A binder for this site had to reconcile two kinds of chemistry. The surface, on a protease inhibitor I42 family protein from Leptothrix ochracea, consisted largely of loops, in which aromatic rings and small nonpolar groups lay among charged side chains and backbone that needed hydrogen bonds from water or a partner. All structures and binding effects described here were inferred by computation, and none was observed experimentally.

Target sequence: METIRAPDSVVLNVGATWAVALPANPTTGYRWELLPIDPPLVHQVGDAVFEPTSSEPHRVGAGGMERFFLQADAPGHVTLQWVYRRSWEHHTEPAETWQVVLRVQP

Starting design, a 76-residue minibinder: SPDEIFEILDIVREILAELPPDEALELFEKVAEIILDYVKAKGGEGWSEMYNHLKETFERNKRQYKSRIAEERRRQ

Co-folded model of the target and the binder:
Amino acid sequence: METIRAPDSVVLNVGATWAVALPANPTTGYRWELLPIDPPLVHQVGDAVFEPTSSEPHRVGAGGMERFFLQADAPGHVTLQWVYRRSWEHHTEPAETWQVVLRVQP
Amino acid sequence: SPDEIFEILDIVREILAELPPDEALELFEKVAEIILDYVKAKGGEGWSEMYNHLKETFERNKRQYKSRIAEERRRQ
């Protein structure tokens, strides 16, 4: 299951994997960061992966999608939050934020 | 400064868009090396995070250019 510009909520069964794709351009210095998950009903599988847009040959270095892979561990409700920022700019409001409510079923 | 590096990258991307792919890759590789050397020499917490980010980004960009060149050769 994969979500692009996701809905406000998603339903998963325990053990299910879920992928999120978020528009990003790392040549600007920005990346998406998944904030700590509490309660820890899901975990991130591996590191996020950036996939550049391949449709325009002269757009190397342009944007693409940053993909996060998650797996549901326990039933319940949790809100996941992402922020889009440069990791070295600790005092700056994120350029964008995104969140989703997960409902994990047994 | 960090902001000036990204301003330079914006200019470089505009120049690359006007070049044939093999010339664009050559220019990009030279600029990337210069920027990475500069950032590495600065050192410190913020610069090290920036270095890691840029190194990953530039390696991905180079792979994208090389892939496009290979695709064009196969279509001939």

The binder met the target with its first and third helices. Every swap was made in the binder, and each design was compared with its parent, the best design up to that point.

## Design 1: Arg60→His

Arg60→His, in the third helix, was predicted to be deleterious. The arginine had lain against the target's Phe50, and with histidine no reliable complex could be modelled. A short, rigid ring may have been a poor substitute for a flexible chain.

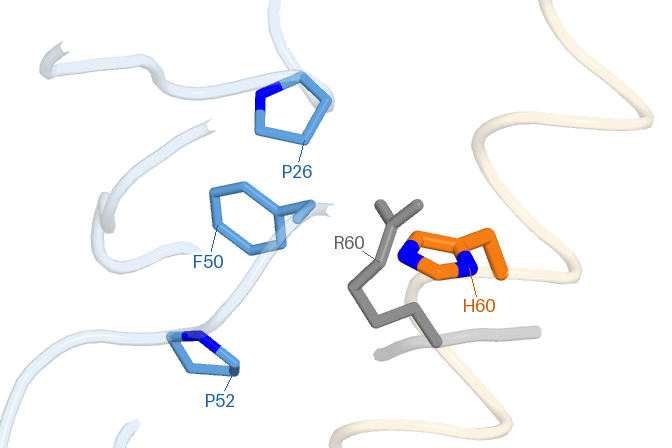
Arg60→His near target Pro26, Phe50 and Pro52, with the old side chain gray, the new one orange and target residues blue. Dashes in these pictures mark polar contacts in a single prediction; a bond that most other predictions lack is treated as absent in the text.

## Design 2: Arg13→Lys

Arg13→Lys, in the first helix, gave a poorer predicted binder. The arginine had only grazed target Asn25, Thr27 and Gly61, yet the variant's placement became uncertain. Since lysine kept the charge, arginine's reach or its branched hydrogen-bonding group probably mattered.

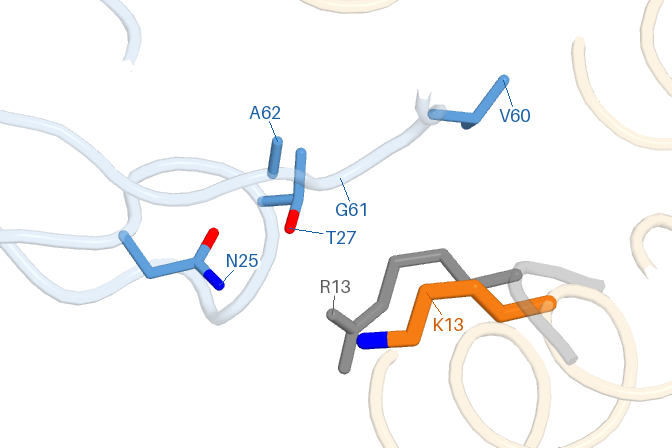
Arg13→Lys beside target Asn25, Thr27 and Val60 to Ala62.

## Design 3: Asn61→Tyr

Asn61→Tyr, in the third helix, was predicted to be neutral. Asparagine had brushed target Thr27, Val60 and Gly61. Tyrosine pressed against these, reached target Phe50 and Pro52, and hydrogen-bonded to the backbone of target Ala62. The extra contact brought no evident gain, and the swap was not kept.

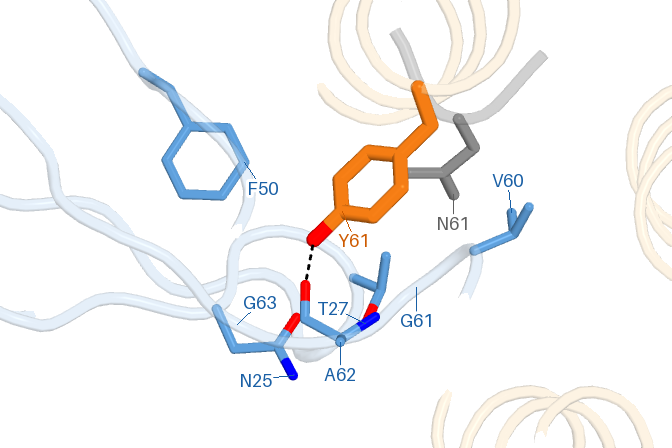
Asn61→Tyr among target residues including Thr27, Phe50, Val60 and Ala62.

## Design 4: Thr57→Ser

With Thr57→Ser, the design underperformed in silico. The threonine had rested on target Pro26 and Thr27, in a short helical stretch. Serine lacks its methyl group, and losing that small nonpolar contact may explain why no convincing binding mode emerged.

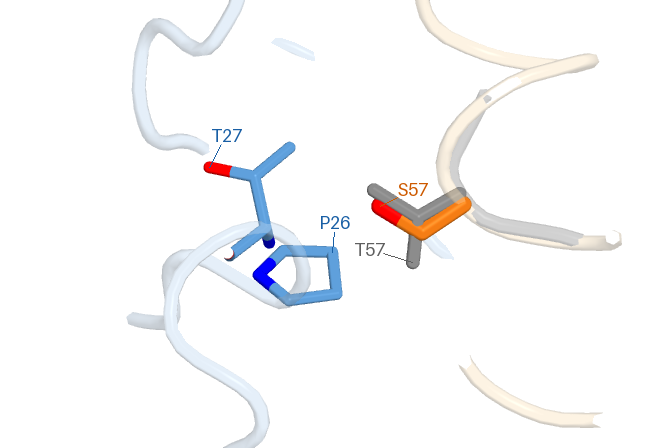
Thr57→Ser opposite target Pro26 and Thr27.

## Design 5: Ala17→Val

Ala17→Val was predicted to be deleterious. The alanine, in the first helix, had made only glancing contact with target His58, which did little to explain the variant's uncertain placement. Branched valine may have crowded the site or suited the helix less well.

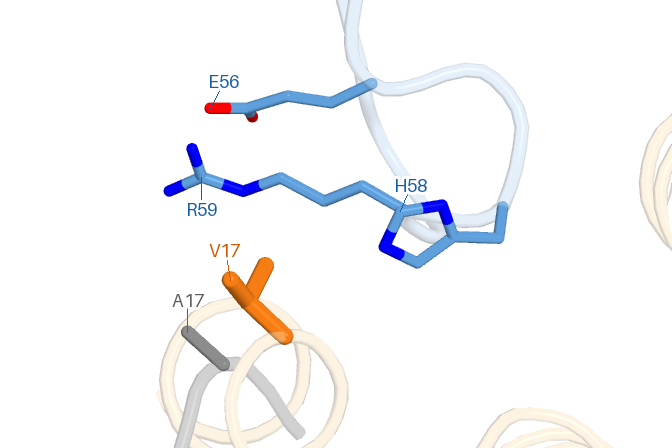
Ala17→Val near target Glu56, His58 and Arg59.

## Design 6: Ile8→Leu, Ala17→Gly, Met50→Ile

Together, Ile8→Leu, Ala17→Gly and Met50→Ile made a poorer predicted binder, with no dependable model of the complex. The binder's Ile8 had had no consistent target contact, Ala17 had skimmed target His58, and Met50 had leaned on target Trp88. Glycine tends to loosen helices, but no single swap could be blamed.

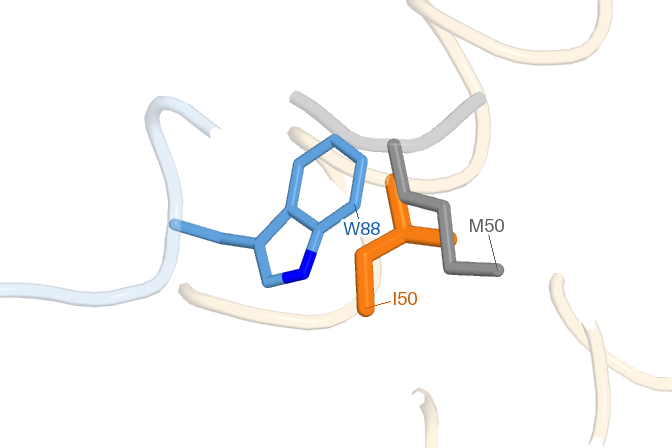
Met50→Ile beside target Trp88.

## Design 7: Phe6→Leu

The Phe6→Leu design underperformed in silico. In the parent, this first-helix ring had bridged target Thr27, Thr28 and Gly29 on one hand and Arg86 and Trp88 on the other. Leucine gave no trustworthy complex, suggesting that hydrophobicity could not replace a broad, flat ring.

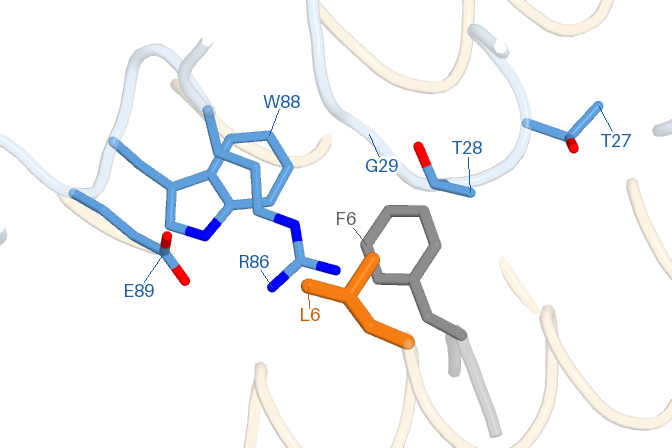
Phe6→Leu with target Thr27 to Gly29, Arg86, Trp88 and Glu89.

## Design 8: His53→Met, Glu56→Ala, Arg60→His

The combination of His53→Met, Glu56→Ala and Arg60→His was predicted to be deleterious, leaving the binding mode unresolved. The binder's His53 had hydrogen-bonded to the backbone of target Pro26 while touching that residue, Gly29, Arg31 and Trp88. Its Glu56 had formed a salt bridge with target Arg31. The replacements could supply neither polar interaction, but Arg60→His had already been unfavorable alone, so their cost remained unknown.

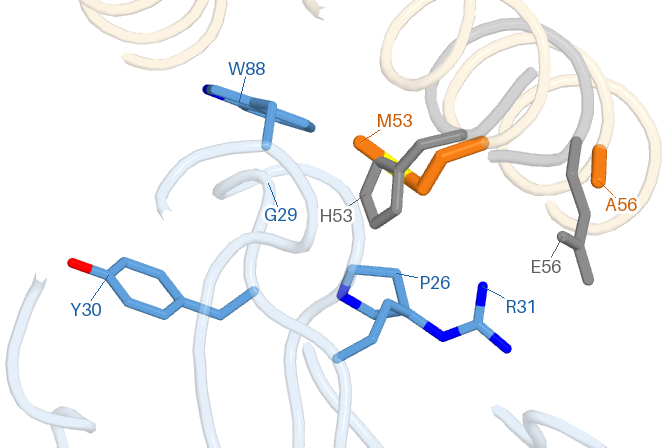
His53→Met and Glu56→Ala near target Pro26, Gly29, Arg31 and Trp88.

## Design 9: Glu49→Thr

Glu49→Thr, in the third helix, yielded a poorer predicted binder that could not be placed reliably. Glutamate had lain along the target's Trp88. Its methylene groups could cover part of the indole ring, which the shorter, branched threonine perhaps could not reach.

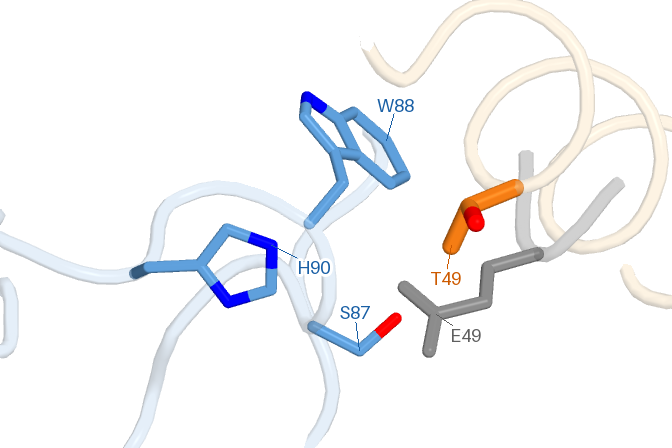
Glu49→Thr near target Ser87, Trp88 and His90.

## Design 10: Phe6→Glu

Phe6→Glu was predicted to be deleterious. Glutamate might in principle have paired with target Arg86, but no credible complex resulted. It probably placed a charge where the ring had covered target Gly29 and Trp88, surfaces offering little compensation for lost water.

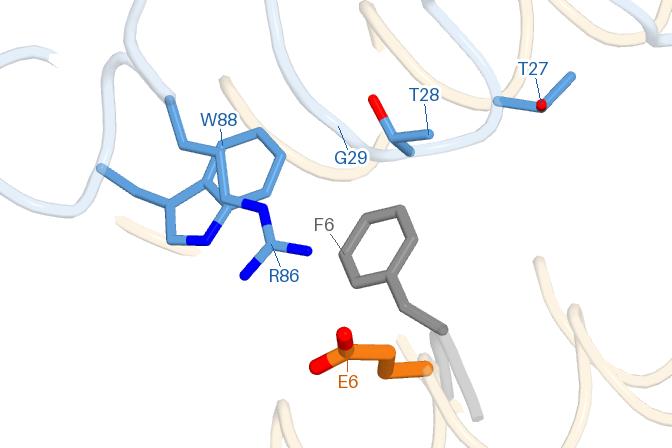
Phe6→Glu, laid onto the parent's pose, with target Thr27 to Gly29, Arg86 and Trp88.

## Design 11: Phe6→Asn

Phe6→Asn underperformed in silico, again without a well-defined complex. A small, uncharged amide did not replace the ring's contacts from target Thr27 across to Trp88. With nonpolar, charged and polar substitutes all unfavorable, the likeliest common cause was loss of the aromatic surface.

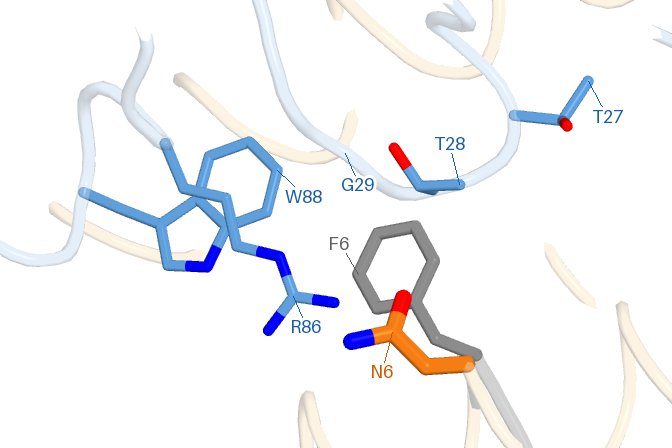
Phe6→Asn, overlaid on the parent's pose, with target Thr27 to Gly29, Arg86 and Trp88.

## Design 12: Arg60→Trp

A poorer predicted binder resulted from Arg60→Trp. An indole might have been expected to stack on target Phe50, where arginine had rested, but the variant found no secure position. As with histidine, a rigid ring appeared to fit less well than a flexible chain.

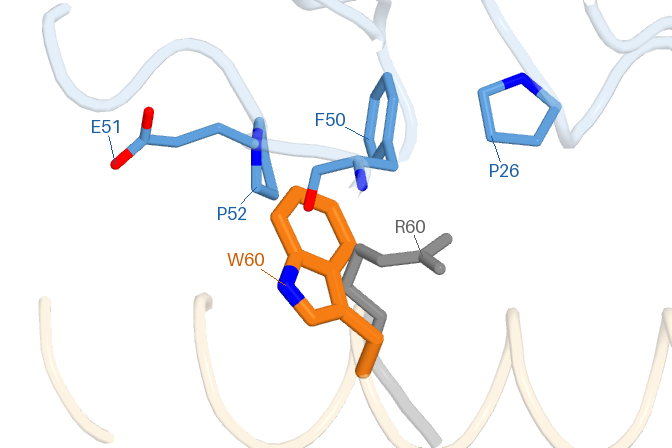
Arg60→Trp, laid onto the parent's pose, near target Pro26 and Phe50 to Pro52.

## Design 13: Glu49→Asp, Met50→Asp, Tyr65→Glu

Glu49→Asp, Met50→Asp and Tyr65→Glu were jointly predicted to be deleterious, and the complex became uncertain. The first two positions had contacted target Trp88, and the tyrosine had covered target Val60. Short or newly introduced acids plausibly suited these nonpolar surfaces badly, although their separate effects were unknown.

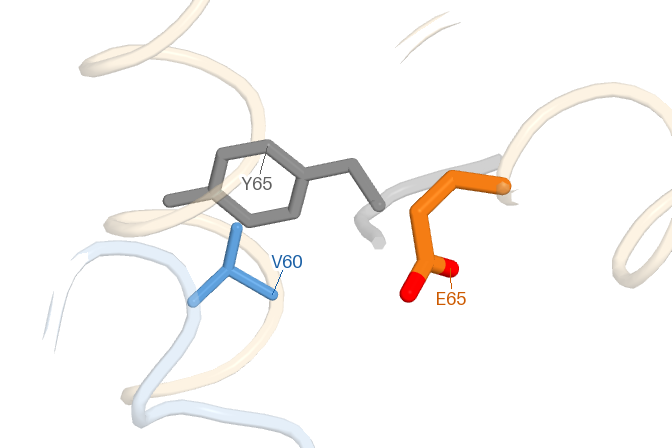
Tyr65→Glu, overlaid on the parent's pose, beside target Val60.

## Design 14: Leu19→Met, Tyr65→Ala, Arg68→Met

The design carrying Leu19→Met, Tyr65→Ala and Arg68→Met performed about as well as the parent in silico and was not kept. Loop position 19 lost its faint contact with target His58. Alanine only brushed target His58 and Val60, where tyrosine had pressed on the valine. Met68 retained arginine's contact with target His58 but not Pro57. The tyrosine thus seemed dispensable, unless another swap offset its loss.

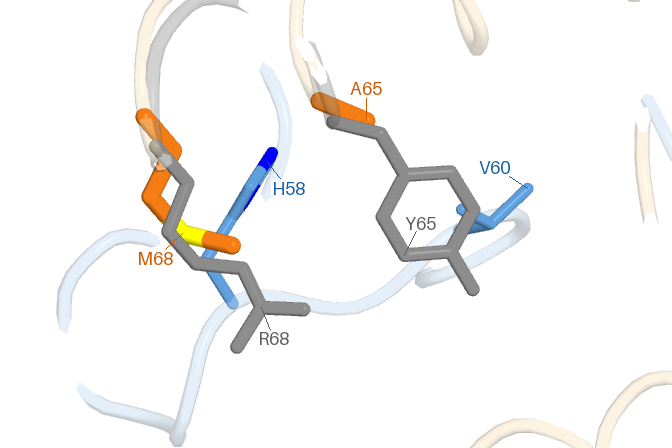
Arg68→Met and Tyr65→Ala near target His58 and Val60, with the old binder laid onto the new pose.

## Design 15: Arg68→Leu

Arg68→Leu was predicted to be beneficial, and this design became the parent. Near the end of the third helix, arginine had contacted target Pro57 and His58, whereas leucine settled on Pro57. Added contact therefore did not explain the gain. A compact hydrocarbon may have matched the proline ring better, without bringing positive charge to a loop that carried the target's Arg59.

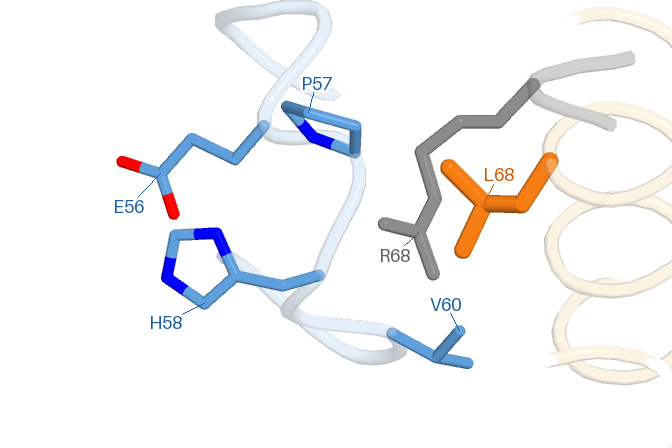
Arg68→Leu with target Glu56, Pro57, His58 and Val60.

## Design 16: Met50→Ile, Arg60→Gln, Asn61→Met

With Met50→Ile, Arg60→Gln and Asn61→Met, the design outperformed its parent in silico by a wide margin, and all three swaps were carried forward. Each position kept its partner: Ile50 lay on target Trp88, Gln60 on target Phe50, and Met61 on target Val60, which asparagine had also contacted in this parent. Methionine offered the valine a more nonpolar neighbor, and glutamine stayed flexible while shedding a charge.

Contacts also shifted elsewhere. The binder's Leu9 met target Thr27, and its Arg13 hydrogen-bonded to the backbone of target Val60 and Gly61, while Phe6 lost target Arg86 and His53 lost target Arg31. The binder may have seated differently, but no individual swap could be credited.

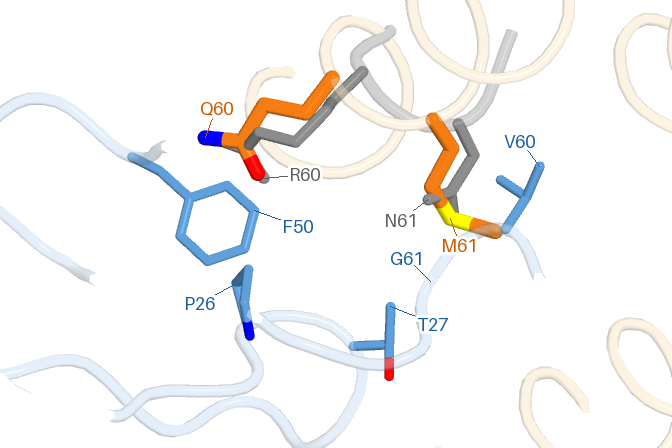
Asn61→Met and Arg60→Gln with target Pro26, Thr27, Phe50, Val60 and Gly61.

## Design 17: Glu14→Asn, Glu49→Lys, Gln60→Glu

Glu14→Asn, Glu49→Lys and Gln60→Glu were together predicted to be neutral, and the parent was retained. Asn14 gave up the salt bridge to target Arg59, Glu60 stayed on target Phe50, and Lys49 contacted target Ser87 as well as Trp88. The binder's His53 regained target Arg31, while Arg13 lost target Thr27 and its hydrogen bond to target Val60. Chain length and flexibility seemed to matter more than charge at binder positions 49 and 60.

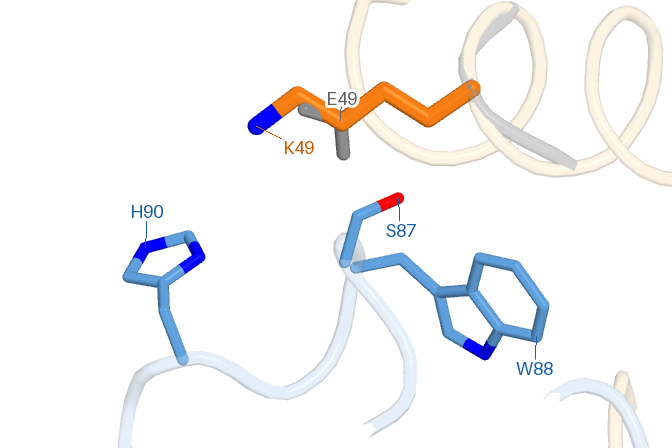
Glu49→Lys near target Ser87, Trp88 and His90.

## Design 18: Glu14→Lys

Glu14→Lys, in the first helix, was neither a better nor a poorer predicted binder and was not adopted. The salt bridge to target Arg59 vanished, and lysine found no lasting partner. The binder's Ala17 gained target His58 as Leu68 lost it, while His53 and Arg13 shifted as in the previous design. The salt bridge apparently contributed little, or the rearrangement compensated for it.

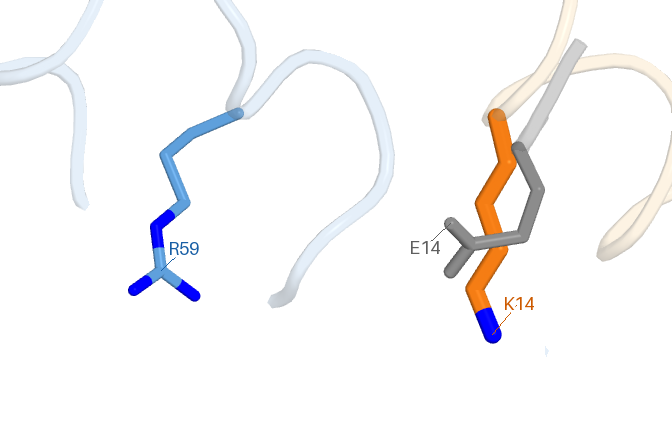
Glu14→Lys near target Arg59.

## What the target favored

Design 16 was the best overall, a far better predicted binder than the start, with a confidently modelled interface. It carried Met50→Ile, Arg60→Gln, Asn61→Met and Arg68→Leu.

Final sequence: SPDEIFEILDIVREILAELPPDEALELFEKVAEIILDYVKAKGGEGWSEIYNHLKETFEQMKRQYKSLIAEERRRQ

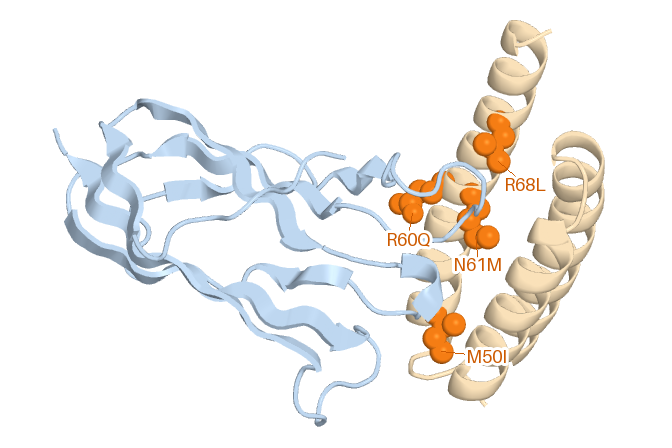
The final complex, with the target pale blue, the binder pale orange and side chains that differ from the start as orange spheres.

Around the target's Pro26 to Gly29 and Trp88, the predictions favored an aromatic ring at binder position 6, threonine over serine at 57, a long chain at 49 and a nonpolar one at 50. The binder's His53 and Glu56 supplied a backbone hydrogen bond and a salt bridge, though neither was tested alone.

Along the target's Pro57 to Gly61 loop, the predictions favored arginine over lysine at binder position 13, alanine at 17 and leucine at 68. Met61 and Tyr65 of the binder covered the loop's valine, and its Gln64 hydrogen-bonded to the loop's backbone. Opposite target Phe50, binder position 60 was best served by a flexible chain such as glutamine.

The modelling argued against removing the ring at binder position 6, putting a ring at 60, shortening 49 or 57, and crowding acids onto the target's Trp88 and Val60. Neither a larger contact area at 61 nor the salt bridge at 14 brought a clear predicted advantage.